The target was a Sel1 repeat family protein from an Alphaproteobacteria bacterium, possibly a single domain of it, with the sequence: MADMSNGTADLQAQAEAGDAEAQFRYAQALQYGLGIPMDDDLSMQWYKASAKQGFERARFSLGEICKEGRIIPQDLMQAYVWYRTVADGGGELAAAGQEGCEEVLPYLTPEQVSQAKENATILQGRTT

The starting design was a 63-residue minibinder: MSKEEKIEELEEAIEVAVEEVEEIVEALKEDGGKESRQKIAGASSKLEDALNNIIMDINLLLQ

Co-folded model of the target and the binder:
Amino acid sequence: MADMSNGTADLQAQAEAGDAEAQFRYAQALQYGLGIPMDDDLSMQWYKASAKQGFERARFSLGEICKEGRIIPQDLMQAYVWYRTVADGGGELAAAGQEGCEEVLPYLTPEQVSQAKENATILQGRTT
Amino acid sequence: MSKEEKIEELEEAIEVAVEEVEEIVEALKEDGGKESRQKIAGASSKLEDALNNIIMDINLLLQ
Repeated sequence: MADMSNGTADLQAQAEAGDAEAQFRYAQALQYGLGIPMDDDLSMQWYKASAKQGFERARFSLGEICKEGRIIPQDLMQAYVWYRTVADGGGELAAAGQEGCEEVLPYLTPEQVSQAKENATILQGRTT
Repeated sequence: MSKEEKIEELEEAIEVAVEEVEEIVEALKEDGGKESRQKIAGASSKLEDALNNIIMDINLLLQ
């Protein structure tokens, strides 16, 4: 029987080498306990590393994580930030990102929305 | 959380997964344009998360 820790070790090595998709998949494994023990703090570190490289799935997942508040305290402003980067990124998840923005928007003040849009722009290096 | 409440969470995660599969199937009946592909990508991402939640919930119930 194949050793699942060996496959996870390969994924971990790829994530440490900077592969953005591997960082995302390793973060998932840590979040959901897929072949390794769950570790929420380490999962978040790897999601963020992947998202900093612009990996669309990681940014979308961070939006979902911030909205749900299961592995970190709920933070709807930060959820909007991540969703906004996805919505404006022009990738295949752009529509899902926009939907996420719309879902959380009613819970934010105008000041929070303005700040969140600015933060999203900084993350992507975008102007309007 | 009681065993009964965890089972209810599992049932809810299953319902989400079914909904996302149904959205994918509906989008596949369309002409494969950009809008259809975006619907499928979004639903597929949510389906993956729901399936991972199901696996996680089952493992937690077995502890």

The binder's second helix lay across a largely helical site on the target. This offered aromatic and hydrophobic side chains (Tyr32, Leu34, Met38, Phe60, Ala95) among basic ones (Arg25, Arg57, Arg70) and acidic ones (Glu64, Glu92, Glu99). All structures and outcomes described here were computed, and no affinity was measured. Each round made one or two swaps in the baseline, the best design up to that point.

## Round 1: N52K

The binder's Asn52, on the second helix, rested against the target's Tyr32. Swapping it for lysine had a strongly negative predicted effect. The variant could not be placed reliably on the target, which suggests that a long, charged side chain fitted poorly beside this ring.

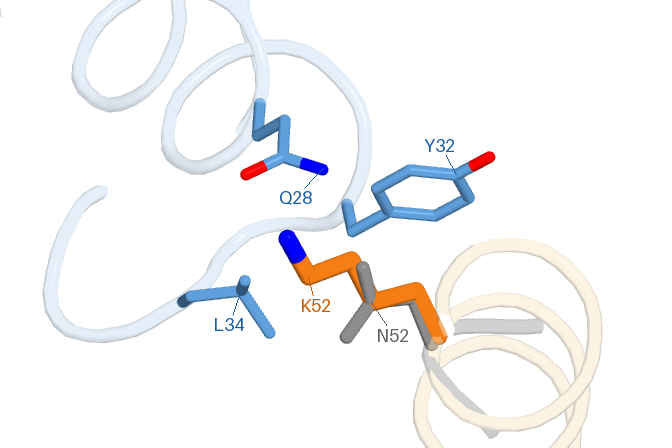
N52K laid onto the earlier design's pose, with the old side chain in gray, the new one in orange and the target's Gln28, Tyr32 and Leu34 in blue. Dashes in these pictures mark polar contacts in a single prediction; the description keeps to bonds found in a majority of the models.

## Round 2: N52F and I54L

Asn52, the neighbour of target Tyr32, became phenylalanine, while binder Ile54, which had no stable target contact, became leucine. The predicted effect was negative, and the pose was uncertain. A second ring may have crowded Tyr32, but the two swaps could not be judged separately.

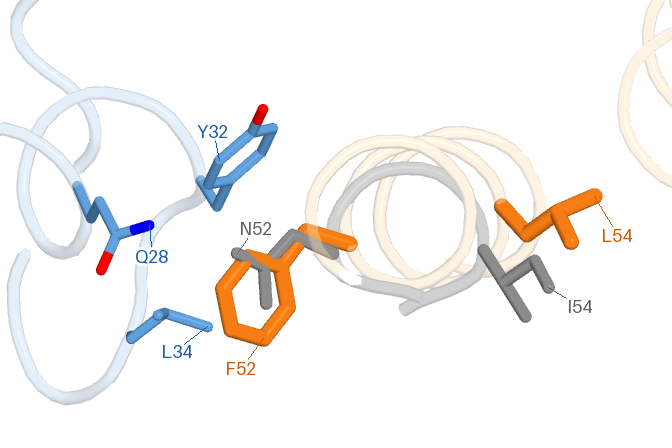
N52F and I54L, with the target's Gln28, Tyr32 and Leu34.

## Round 3: E48W

The binder's Glu48 formed a hydrogen bond with target Gln28 and a salt bridge with target Arg57. Tryptophan in its place had a large negative predicted effect. No dependable pose emerged, plausibly because a bulky, neutral ring could not replace the carboxylate in this polar patch.

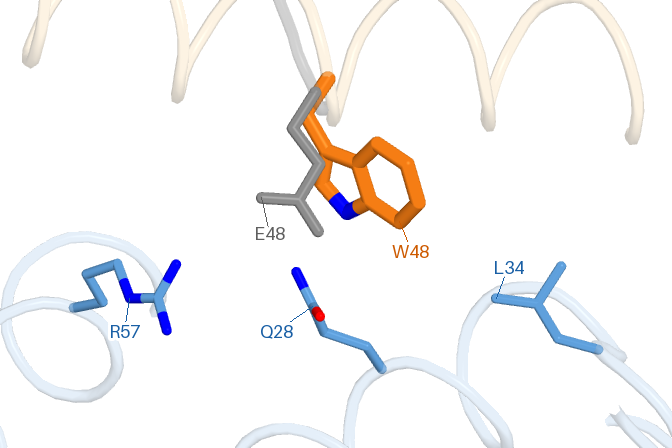
E48W, with the target's Gln28, Leu34 and Arg57.

## Round 4: K6L

Lys6, on the binder's first helix, made no steady contact with the target. With leucine there, the predicted effect was strongly positive, and K6L entered the baseline. Leu6 also stayed clear of the target, although binder Gln38 now lay against target Glu92. That hardly explains so large a gain, which may instead reflect a change in the binder's own packing.

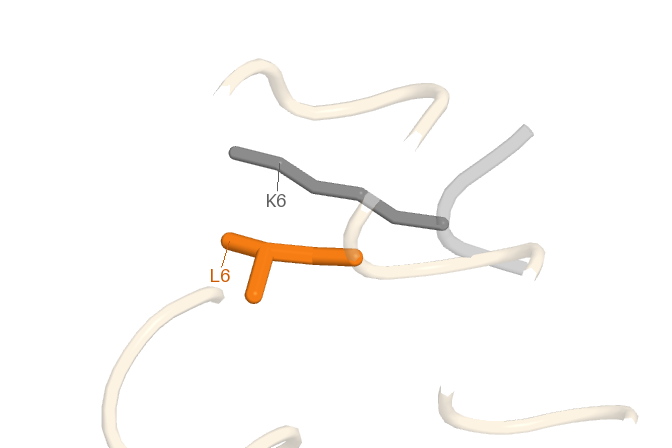
K6L, with no target residue close enough to be drawn.

## Round 5: D49Y

In this baseline, the binder's Asp49 only grazed the target's Gln28, Tyr32 and Ser61. Tyrosine gave a sharply negative predicted effect and left the binding mode unresolved. Light contact evidently need not mean room for a large ring.

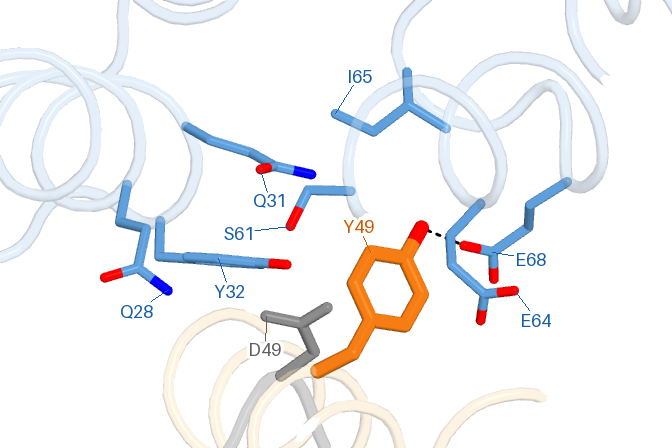
D49Y, with the target's Gln28, Gln31, Tyr32, Ser61, Glu64, Ile65 and Glu68.

## Round 6: N53D

The binder's Asn53, which leaned on target Tyr32, was swapped for aspartate. The predicted effect was strongly negative, with no trustworthy pose. Since the two side chains are almost the same shape, the likely cause was the added negative charge or the loss of the amide's hydrogen-bond donor.

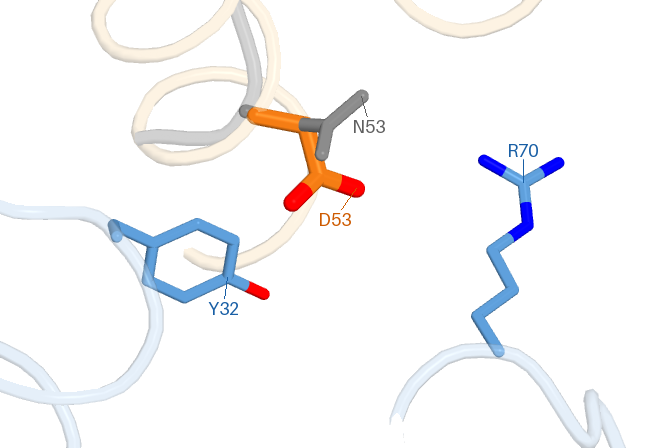
N53D laid onto the earlier design's pose, with the target's Tyr32 and Arg70.

## Round 7: N52W

Binder Asn52, now touching both Tyr32 and Leu34 of the target, became tryptophan. A large negative predicted effect followed, and the variant found no clear placement. Lysine, phenylalanine and tryptophan are all larger than asparagine, so limited space would account for all three results.

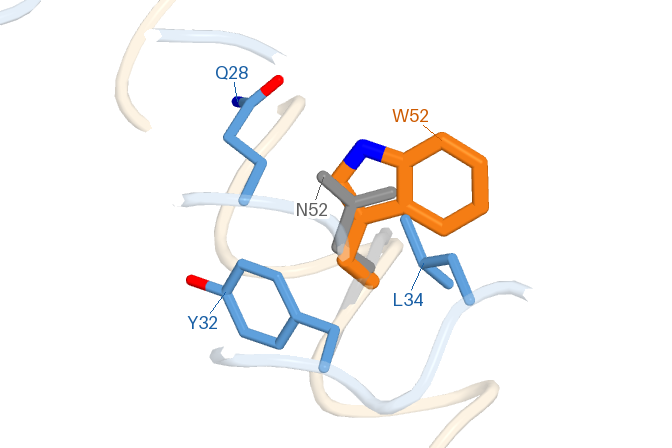
N52W, with the target's Gln28, Tyr32 and Leu34.

## Round 8: D49L

Leucine replaced binder Asp49, which brushed the target's Gln28, Tyr32 and Ser61. The predicted effect was markedly negative, and the pose could not be trusted. Together with D49Y, this suggested that the position needed a small polar or acidic group, perhaps because target Arg57 lay nearby.

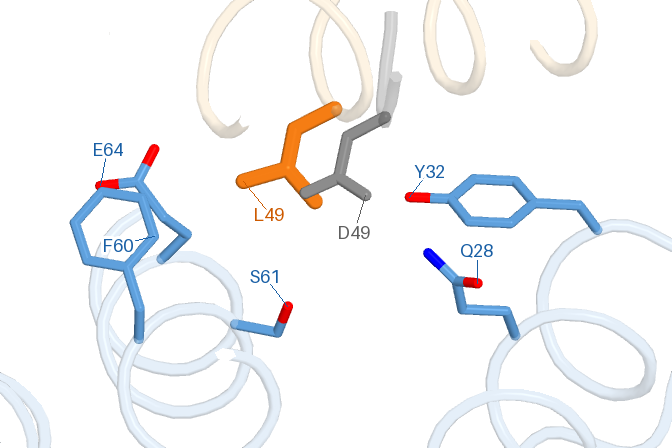
D49L, with the target's Gln28, Tyr32, Phe60, Ser61 and Glu64.

## Round 9: E9K

Glu9 reached from the binder's first helix to form a salt bridge with target Arg70. Reversing its charge had a strongly negative predicted effect. Lys9 made no lasting target contact, and binder Asn53 came away from target Tyr32. Repulsion from Arg70 may have disturbed this side of the interface.

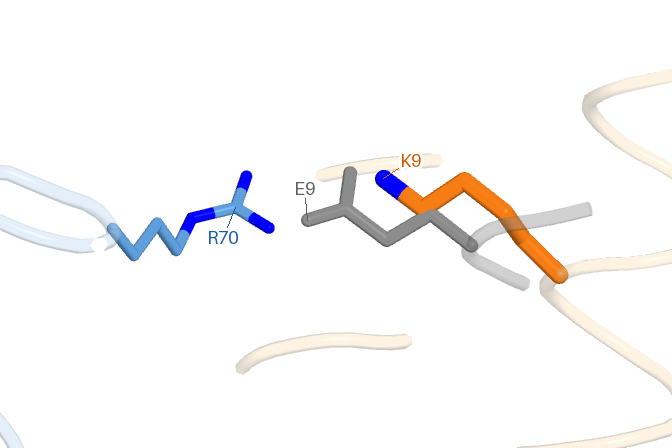
E9K, with the target's Arg70.

## Round 10: R37W and Q38L

Both swaps lay on the binder's second helix. Arg37 just reached target Glu92, while Gln38 hydrogen-bonded to the backbone of target Gly91 and sat against Glu92 and Ala95. Together, the swaps had a large negative predicted effect. Trp37 had no steady partner, Leu38 kept only the Glu92 contact, and binder Ser45 lost touch with target Phe60. Hydrophobic groups probably suited this polar loop poorly, although neither swap was tested alone.

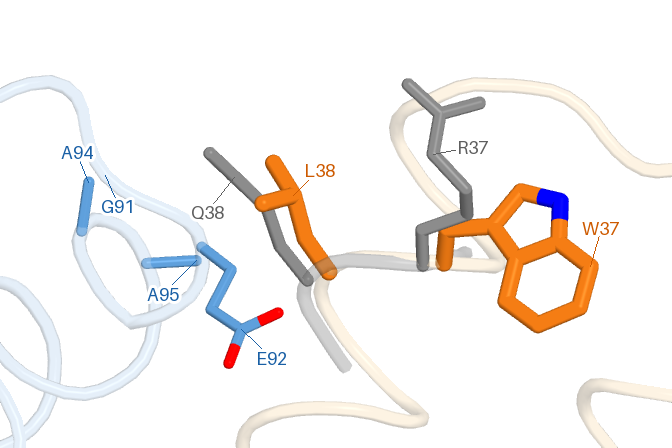
Q38L and R37W, with the target's Gly91, Glu92, Ala94 and Ala95.

## Round 11: S45A

The binder's Ser45 lay against target Phe60 in the middle of the interface. For alanine the predicted effect was positive, and S45A joined K6L in the baseline. Ala45 packed against both Phe60 and Arg57, and its backbone formed a hydrogen bond with Arg57, while binder Gln38 gave up its contact with target Glu92. A small, nonpolar, helix-favoring residue probably sat more comfortably on the ring than a hydroxyl did.

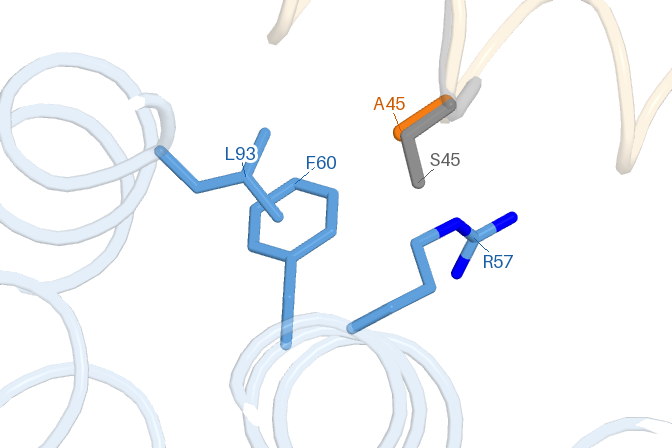
S45A, with the target's Arg57, Phe60 and Leu93.

## Round 12: N53R

Binder Asn53, resting on target Tyr32, was changed to arginine. The predicted effect was neutral, so the baseline stood. Arg53 formed a salt bridge with target Glu68 but also lay against the like-charged Arg70, and the two may have cancelled. The nearby Glu68 could also explain why aspartate had fared so much worse here.

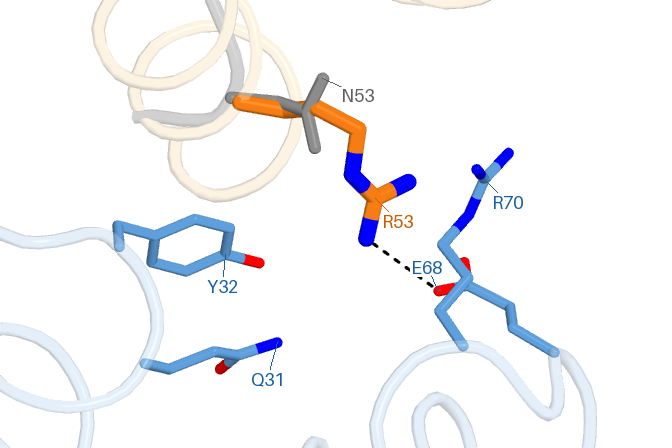
N53R, with the target's Gln31, Tyr32, Glu68 and Arg70.

## Round 13: D57L

The binder's Asp57, on the second helix, had no regular partner on the target. Leucine left the prediction essentially unchanged and was not adopted in this round. It likewise formed no stable contact, consistent with a position outside the interface.

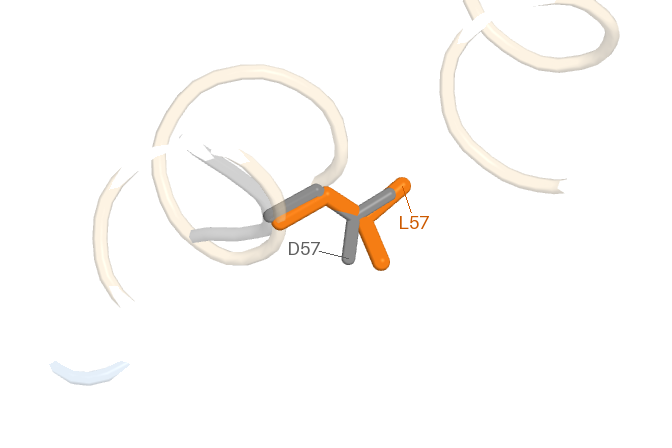
D57L, with no target residue near enough to be drawn.

## Round 14: I40V

Binder Ile40, also without a steady target contact, was shortened to valine. The predicted effect was negligible, and the baseline kept isoleucine. Val40 remained off the interface, where the loss of one carbon apparently mattered little.

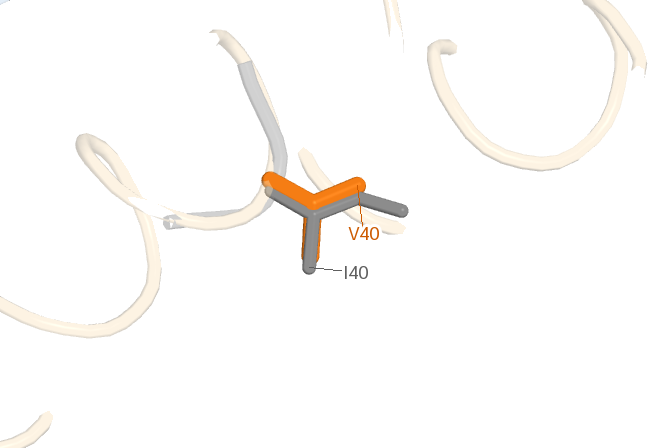
I40V, with no target residue within drawing distance.

## Round 15: K46V

The binder's Lys46 lay along target Phe60 and formed a salt bridge with target Glu99. Valine produced a strongly negative predicted effect. It still touched Phe60, but the salt bridge was gone, as was the hydrogen bond from binder Gln38 to target Gly91. A new hydrogen bond between binder Asn53 and target Arg70 did not compensate. Lysine probably served twice, covering the ring with its carbon chain and reaching the acid with its amine.

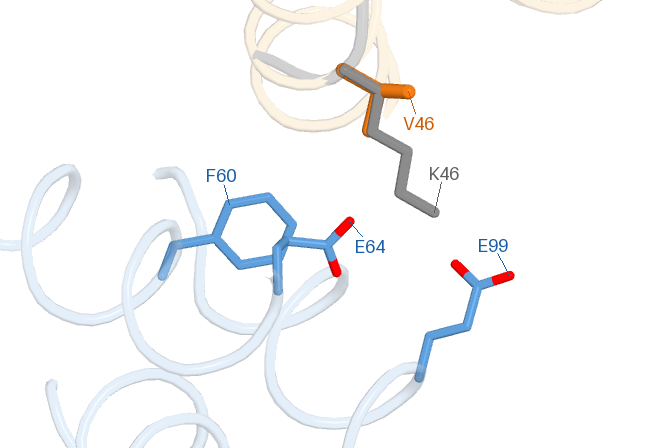
K46V, with the target's Phe60, Glu64 and Glu99.

## Round 16: N53R and D57L

Two earlier swaps were combined, replacing binder Asn53, which touched target Tyr32, and binder Asp57, which had no steady contact. The pair had a positive predicted effect and was carried forward. Arg53 packed against both Tyr32 and Arg70 of the target, despite sharing the latter's charge. Leu57 stayed off the interface, and binder Glu9 lost its salt bridge with Arg70. Each swap had been neutral alone, so the gain appeared to require both, and the contacts did not clearly explain it.

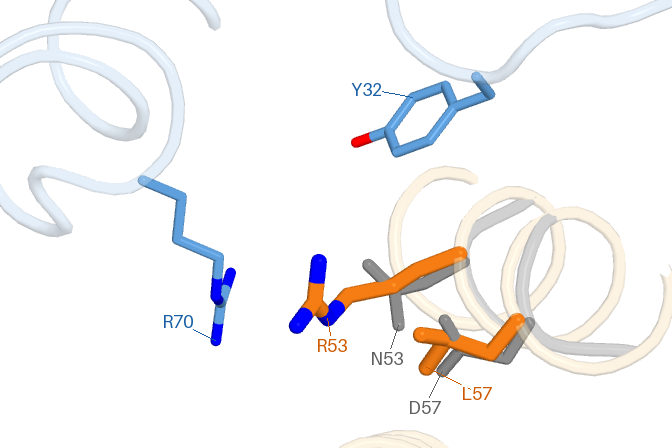
N53R and D57L, with the target's Tyr32 and Arg70.

## The final design and the target's preferences

The best design carried K6L, S45A, N53R and D57L: MSKEELIEELEEAIEVAVEEVEEIVEALKEDGGKESRQKIAGASAKLEDALNRIIMLINLLLQ

Its interface was modelled with confidence, and its predicted improvement over the start was large.

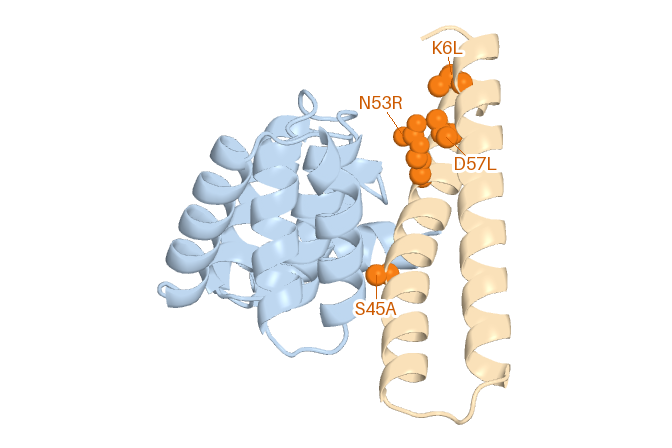
The whole final complex, with the target in pale blue, the binder in pale orange and the side chains that differ from the start as orange spheres.

The predictions favored a binder whose second helix carried the interface. At its centre, they preferred a small, nonpolar Ala45 against the target's Arg57 and Phe60, beside a long, basic Lys46 spanning Phe60 and Glu99. They also favored acids at binder positions 48 and 49: in the final model, both paired with target Arg57, and Glu48 with Arg25 as well. Target Tyr32 was best met by a compact Asn52 and by asparagine or arginine at position 53, with arginine ahead only when accompanied by Leu57. Leucine was favored at binder position 6, away from the target.

At one end of the helix, binder Met56 and Leu60 covered target Met38. At the other, binder Ala41 and Gln38 met target Glu92 and Ala95. Of these four, only Gln38 was varied, and never alone.

The predictions argued against larger residues at binder position 52, hydrophobic replacements at 46, 48 and 49, an acid at 53, and the paired hydrophobic swaps at 37 and 38. They also disfavored a positive charge at position 9, near target Arg70, even though the salt bridge there was absent from the final model.